The target is a cytidine deaminase from a Planctomycetota bacterium. The binding site combines a face of its N-terminal helix with a strand and several nearby loops.

Target sequence: MDDRNLIAVAEQAAATSRVLRGPLVGATVKADDGRVFLGCRLEYEDPSLDQDALSNAIAAGRVEGMRKVVRAGFYMPSSGDSEEPAALPPLETAALHRLKEMAVPETVIILSAGTGAFVEKPLSELLAEAGV

Starting minibinder, 65 residues: NERAKQEGFRLAALLLTRLQREVSDPQEVRRIFEIALEEFRRRYGAPNYAKDLRANLDFYVEENQ

Folding the sequences together gives this model.
Amino acid sequence: MDDRNLIAVAEQAAATSRVLRGPLVGATVKADDGRVFLGCRLEYEDPSLDQDALSNAIAAGRVEGMRKVVRAGFYMPSSGDSEEPAALPPLETAALHRLKEMAVPETVIILSAGTGAFVEKPLSELLAEAGV
Amino acid sequence: NERAKQEGFRLAALLLTRLQREVSDPQEVRRIFEIALEEFRRRYGAPNYAKDLRANLDFYVEENQ
Repeated sequence: MDDRNLIAVAEQAAATSRVLRGPLVGATVKADDGRVFLGCRLEYEDPSLDQDALSNAIAAGRVEGMRKVVRAGFYMPSSGDSEEPAALPPLETAALHRLKEMAVPETVIILSAGTGAFVEKPLSELLAEAGV
Repeated sequence: NERAKQEGFRLAALLLTRLQREVSDPQEVRRIFEIALEEFRRRYGAPNYAKDLRANLDFYVEENQ
């Protein structure tokens, strides 16, 4: 229930992305006081300037005084009409580094590639898989 | 083309967000959004991520019944 809502908000936040290359990406972070903050993907002509959705959600929370992330949602729609299950959307390494600093160790990330489905992944697992 | 499909998704998602905020009856949100989705489909195509918004709408209606 709560996790589906985090993803639903992330799906709609993706619509606010500025994309040149795509895809639209949305993210949510839940603060330790229960507030939820949103982010979208911002692309620029120079790709080294791109800002990922999850990092932008952390920034939005910080402006409002968020101390720690306790749960997060991440939505990156799959691009095809394939009936095959989509691979889990990858988190950017920069977002993982920022979550390592800004999230509590027990944080769970809710990942969705679309169609109302999502998977829960402990942040510790994602950090280990990425070598962060 | 893919740019038109992304624009259709963007407009549909923003509409759904506004309807959820301004229309209190979830069934009325569904009714209005379905009409708009048909128009967006005709104008922009039916991108894969439109299915995501429909799933989101279904979840929203179920949670608020």

Binder helix 1 lies against target Gln12, Ala15 and Leu24. Binder helix 3 runs from the target loop around Gly80, past Tyr75 and Thr115, to Arg4, Asn5 and Ala8. Every structure here, and every rise or fall in binding, is a computational estimate rather than a measurement. Each design is compared with the parent sequence, meaning the best one so far.

## Design 1: Asp52

On this prediction, swapping binder aspartate 52 to asparagine would make binding weaker. Asp52, in helix 3, hydrogen bonds to target Tyr75 and the Thr115 backbone while resting against Tyr75 and Gly114. The variant cannot be placed reliably on the target. Asparagine has nearly the same shape, so the carboxylate's charge or its ability to accept hydrogen bonds probably matters. Asp52 stays.

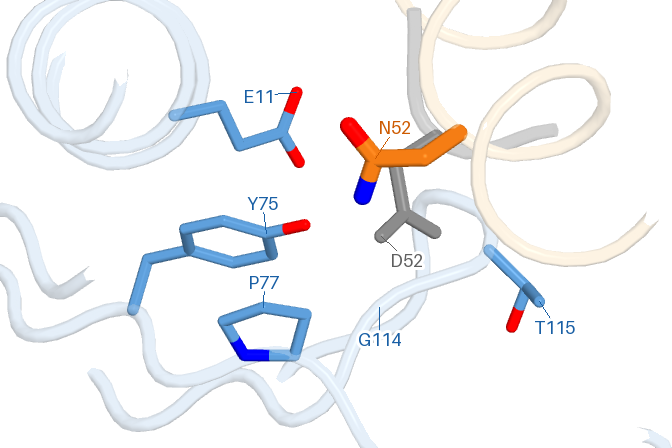
Aspartate 52 to asparagine, overlaid on the parent's pose, with the old side chain gray, the new one orange and target Glu11, Tyr75, Pro77, Gly114 and Thr115 blue. Throughout, dashed lines are the polar contacts of just the one model drawn; only those that persist from model to model count as bonds in the text.

## Design 2: Gln20

Introduced into the parent sequence, glutamine 20 to methionine produces a predicted loss in binding. Gln20, in binder helix 1, hydrogen bonds to target Gln12. Methionine has similar reach but no amide, and the model finds no dependable arrangement for the complex. The missing hydrogen bond is a likely cause, and the swap is dropped.

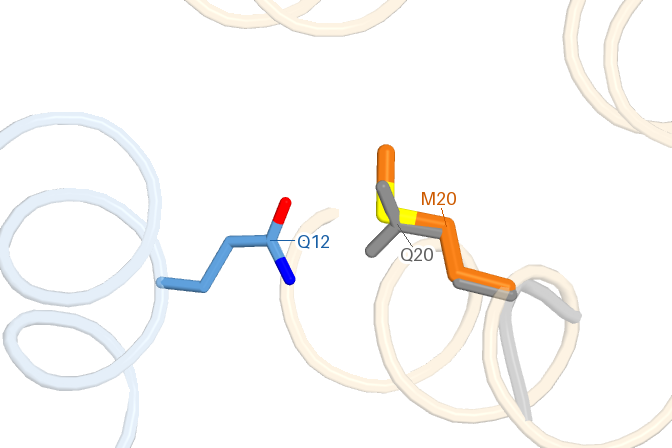
Glutamine 20 to methionine, overlaid on the parent's pose beside target Gln12.

## Design 3: Gln20

Here is the call for binder glutamine 20 to lysine: predicted binding is down. The variant's position is uncertain, so nothing shows lysine taking over the bond to target Gln12. It can donate hydrogen bonds, but it is longer, charged and unable to accept them, which may make it a poor partner. Gln20 stays.

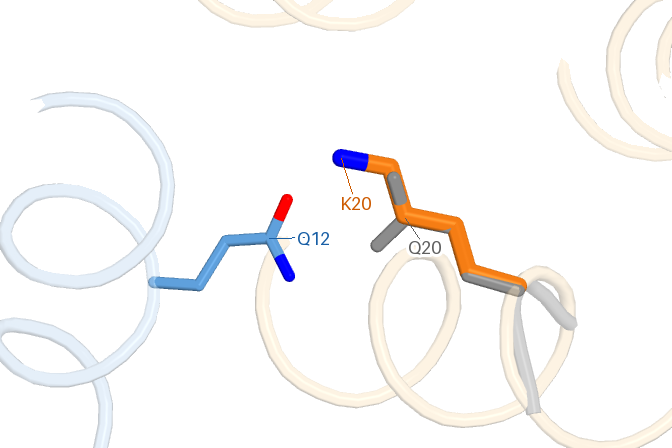
Glutamine 20 to lysine, overlaid on the parent's pose beside target Gln12.

## Design 4: Gln20

On this prediction, binder glutamine 20 to serine would weaken binding. No trustworthy complex emerges, and serine may be too short to reach target Gln12. Together, the swaps here suggest a need for both glutamine's length and its amide. The parent sequence stands.

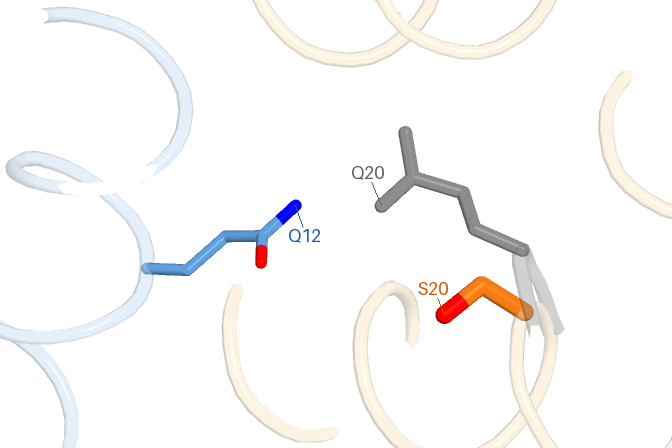
Glutamine 20 to serine, with target Gln12.

## Design 5: Phe9

In the parent sequence, phenylalanine 9 to aspartate produces a computed loss in binding. The ring, on binder helix 1, lies against target Ala15 and Leu24, and without it the binder has no well-defined placement. A short, charged side chain is probably costly to bury against this nonpolar patch. The swap is discarded.

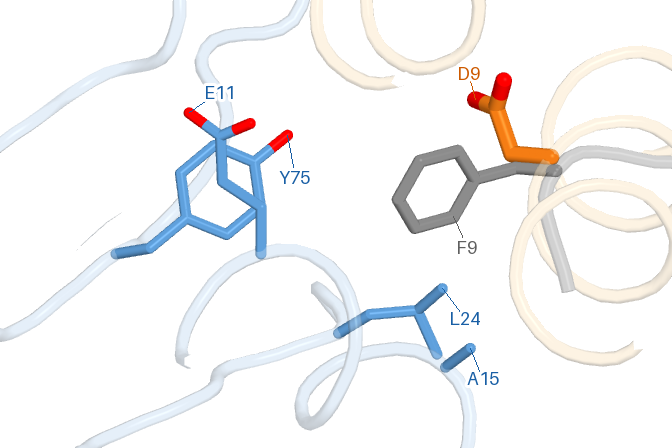
Phenylalanine 9 to aspartate, with target Glu11, Ala15, Leu24 and Tyr75.

## Design 6: Asn56

The call for binder asparagine 56 to glutamine is that predicted binding is down. Asn56, in helix 3, sits against target Ala8, while the variant's contacts cannot be assigned. Glutamine keeps the amide and adds a methylene, so the extra length may fit poorly this close to the target helix. Asn56 stays.

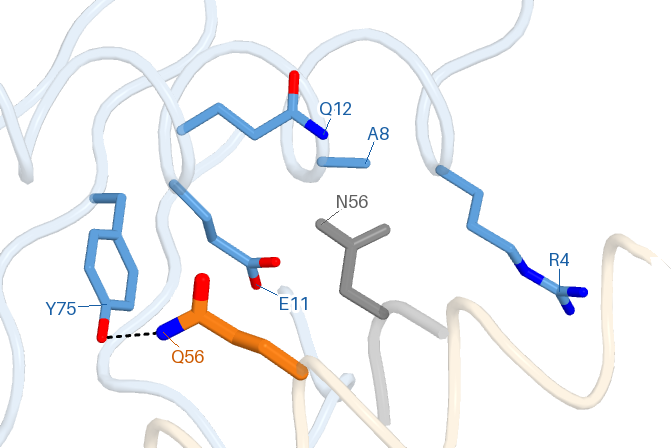
Asparagine 56 to glutamine, with target Arg4, Ala8, Glu11, Gln12 and Tyr75.

## Design 7: Arg10 and Asn56

On this prediction, binder arginine 10 to asparagine together with asparagine 56 to serine would make binding weaker. Arg10, in helix 1, leans on target Ala15 and hydrogen bonds to the backbone of Ala15 and Ser17. Asparagine may fall short of that backbone, and serine offers less surface to target Ala8. The modelled complex is unreliable, and neither swap can be blamed alone. Both are dropped.

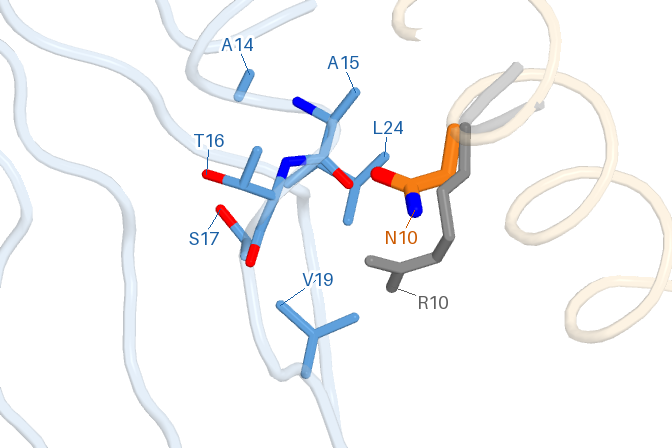
Arginine 10 to asparagine, overlaid on the parent's pose near target Ala15, Thr16, Ser17 and Leu24.

## Design 8: Leu14

Introduced into the parent sequence, leucine 14 to isoleucine produces a predicted loss in binding. Leu14, in binder helix 1, touches target Ala15, whereas the variant finds no clear seat. Isoleucine is similarly hydrophobic but branches nearer the backbone, which may disturb the fit or the helix. Leu14 stays.

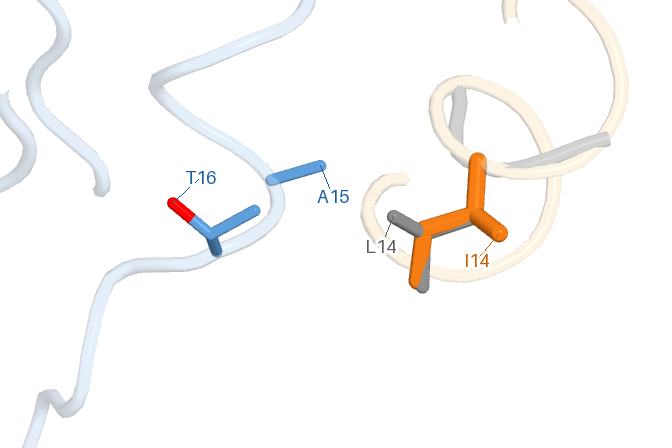
Leucine 14 to isoleucine, overlaid on the parent's pose beside target Ala15 and Thr16.

## Design 9: Phe9

Here is the call for binder phenylalanine 9 to tyrosine: predicted binding is up. Tyr9 keeps the ring against target Ala15 and Leu24, and binder Tyr49 now meets Leu24 as well. Unlike aspartate, tyrosine preserves the aromatic surface, and the gain may reflect fuller coverage of Leu24. The hydroxyl shows no hydrogen bond to the target in this model, so its role is unclear. This design becomes the parent sequence.

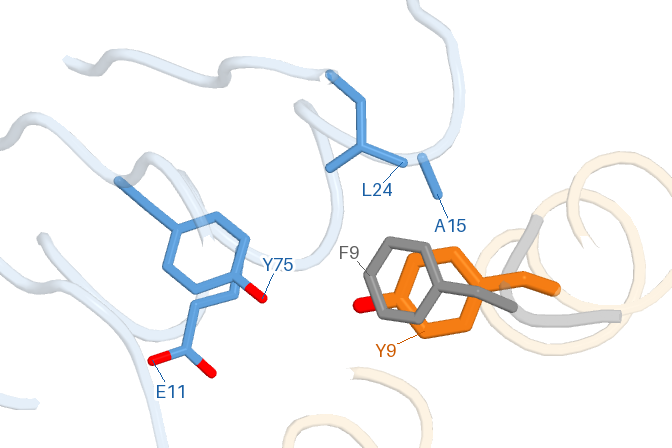
Phenylalanine 9 to tyrosine, with target Glu11, Ala15, Leu24 and Tyr75.

## Design 10: Ala55

On this prediction, binder alanine 55 to threonine would make binding much weaker. Ala55, in helix 3, hydrogen bonds through its own backbone to target Arg4. With threonine, the binding geometry is unresolved. A larger, branched side chain may obstruct that close approach, and threonine also favors helices less than alanine does. Ala55 stays.

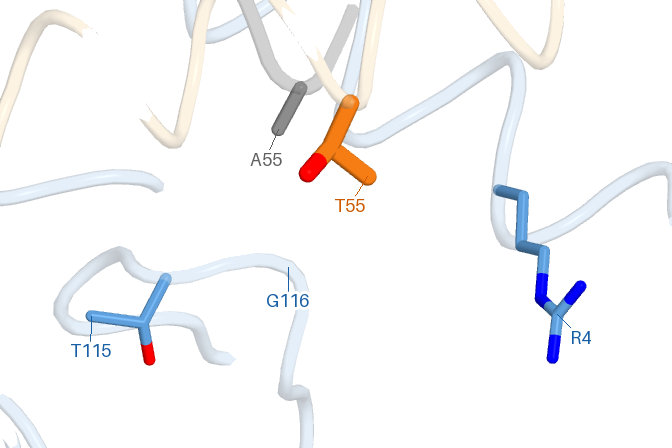
Alanine 55 to threonine, with target Arg4, Thr115 and Gly116.

## Design 11: Glu63

In the parent sequence, glutamate 63 to aspartate produces a large computed loss in binding. Glu63, near the end of binder helix 3, rests against target Met1, but the variant yields no credible placement. The charge is unchanged, which points toward shorter reach or lower helix propensity, although this contact hardly explains so large an effect. The swap is dropped.

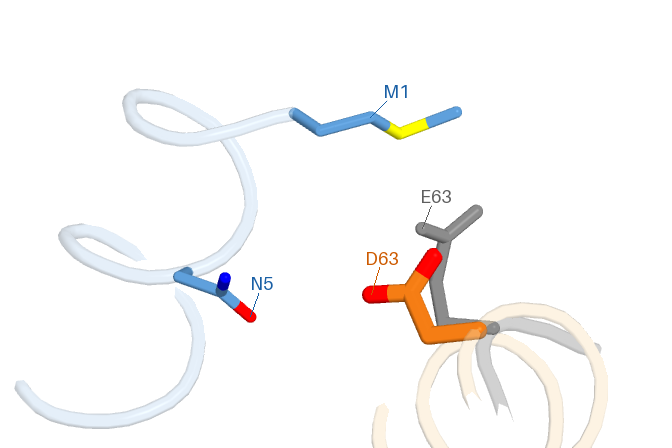
Glutamate 63 to aspartate, overlaid on the parent's pose beside target Met1 and Asn5.

## Design 12: Lys51

The call for binder lysine 51 to glutamine is that predicted binding is sharply down. Lys51, in helix 3, lies against target Thr115, and the model cannot settle where the variant sits. Glutamine removes the charge and part of the aliphatic stem. Either could matter, though no salt bridge to the target is seen. Lys51 stays.

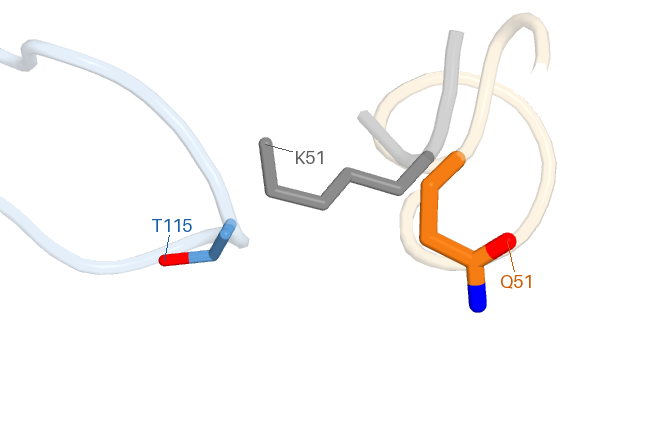
Lysine 51 to glutamine, overlaid on the parent's pose beside target Thr115.

## Design 13: Ala13

On this prediction, binder alanine 13 to methionine would make binding much stronger. Ala13, in helix 1, only grazes target Gln12 and Ala15, whereas Met13 settles against Glu11, Gln12 and Ala15. Its flexible, nonpolar chain appears to fill space left open along the target helix.

Elsewhere, binder Glu2 gains a hydrogen bond to the target Gly80 backbone, though it also nears the like-charged Asp81, and binder Lys5 comes against Asp81. Binder Leu16 and Tyr49 lose their packing with target Gln12 and Leu24 respectively, and binder Thr17 loses its hydrogen bond to Gln12. This design becomes the parent sequence.

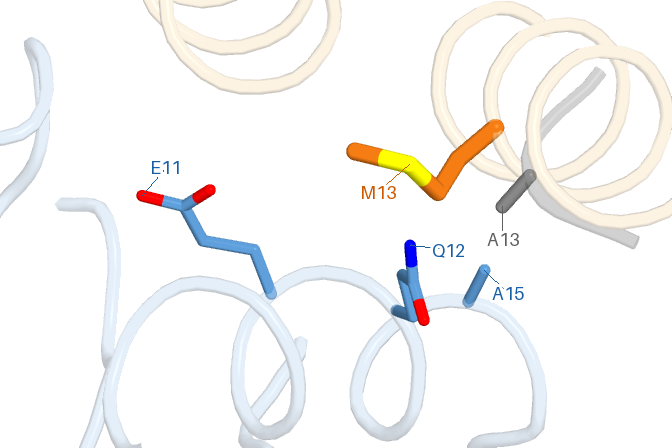
Alanine 13 to methionine, with target Glu11, Gln12 and Ala15.

## Design 14: Tyr9

Introduced into the parent sequence, tyrosine 9 to lysine produces a large predicted loss in binding. In this parent, binder Tyr9 contacts target Ala15, Leu24 and Tyr75 and hydrogen bonds to the Glu11 backbone. Lys9 trades all of that for a salt bridge with Glu11, and the binder sits differently. As with aspartate, a charge seems a poor substitute for the ring. Tyr9 stays.

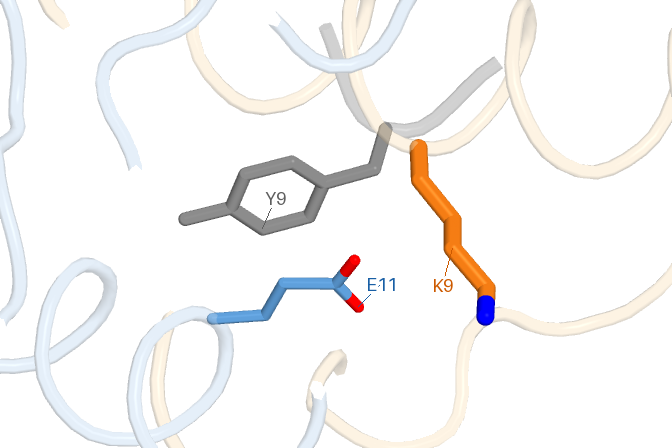
Tyrosine 9 to lysine beside target Glu11, with the parent overlaid on the variant's pose.

## Design 15: Leu15 and Glu63

Here is the call for binder leucine 15 to tyrosine together with glutamate 63 to tyrosine: predicted binding is up. Position 15, in helix 1, makes no lasting target contact with either side chain. Glu63 only brushes target Met1 in this parent, while Tyr63 lies against it, a plausible pairing of ring and methionine. Meanwhile, binder Tyr9 loses its bond to the target Glu11 backbone and its packing with Ala15 and Tyr75. The Met1 contact may contribute, but neither swap is tested alone. Both enter the parent sequence.

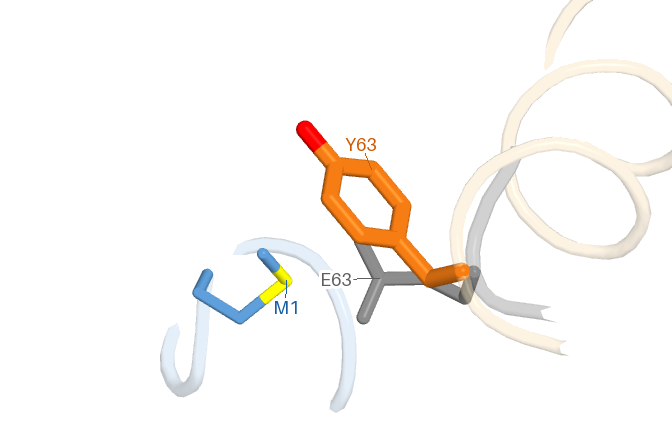
Glutamate 63 to tyrosine, with target Met1.

## Design 16: Arg10 and Ala46

On this prediction, binder arginine 10 to tryptophan together with alanine 46 to tyrosine would make binding much weaker. Arg10 hydrogen bonds to the target Ala15 backbone and lies along Ala15 and Leu24. Ala46, in a binder loop, nestles against target Gly80. The variant has no convincing bound arrangement. Tryptophan may forfeit the backbone bond and tyrosine may crowd the loop, but their effects cannot be separated. Neither is kept.

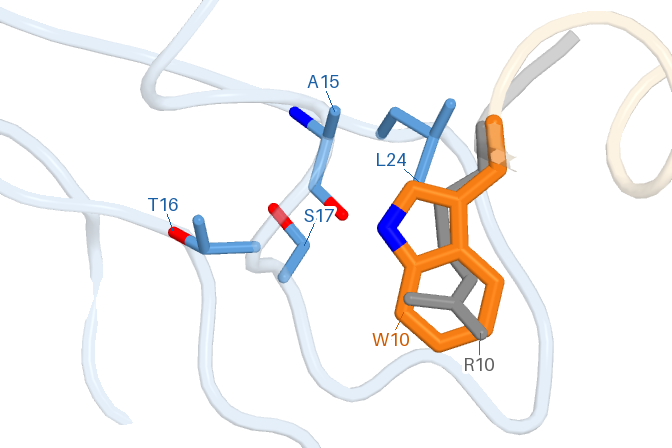
Arginine 10 to tryptophan, overlaid on the parent's pose near target Ala15, Thr16, Ser17 and Leu24.

## The resulting binder

Design 15 is the best overall: NERAKQEGYRLAMLYLTRLQREVSDPQEVRRIFEIALEEFRRRYGAPNYAKDLRANLDFYVEYNQ

It carries phenylalanine 9 to tyrosine, alanine 13 to methionine, leucine 15 to tyrosine and glutamate 63 to tyrosine. Its predicted binding is far better than the starting design's, and its interface is modelled with confidence.

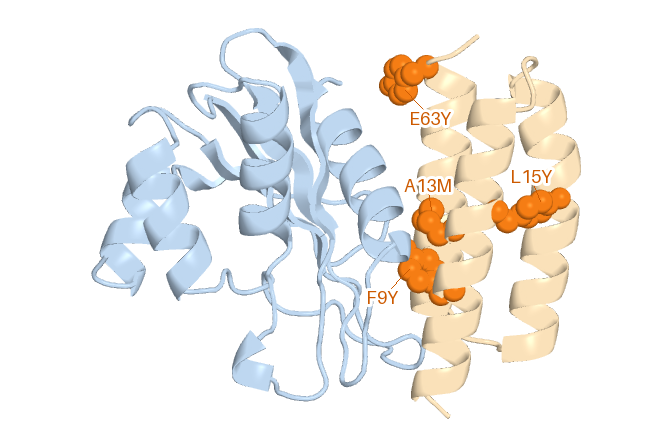
The whole final complex, with the target pale blue, the binder pale orange and side chains that differ from the start as orange spheres.

## What the target wants

On binder helix 1, the predictions favor an aromatic ring at position 9, preferably tyrosine, which in the final model touches target Leu24 and hydrogen bonds to Tyr75. They strongly favor methionine over alanine at 13, against target Glu11, Gln12 and Ala15. They also favor leucine at 14 beside Ala15 and glutamine at 20 as a partner for Gln12. Arg10 appears worth keeping for its bond to the target backbone, although it is only changed alongside other swaps.

On binder helix 3, they favor lysine at 51 against target Thr115, aspartate at 52 for Tyr75 and the Thr115 backbone, and a small alanine at 55. Asparagine is preferred at 56, where it ends up hydrogen bonding to target Glu11, Gln12 and the Ala8 backbone. Tyr49 and Phe59 add aromatic contacts but are untested. Tyrosine at 63, against target Met1, is favored in combination with tyrosine at 15.

The predictions argue against a charge at binder position 9, threonine at 55, glutamine at 51, and bulky rings at 10 and 46 together. Similar-looking residues also deserve caution, since asparagine at 52, glutamine at 56, isoleucine at 14 and aspartate at 63 each lower predicted binding.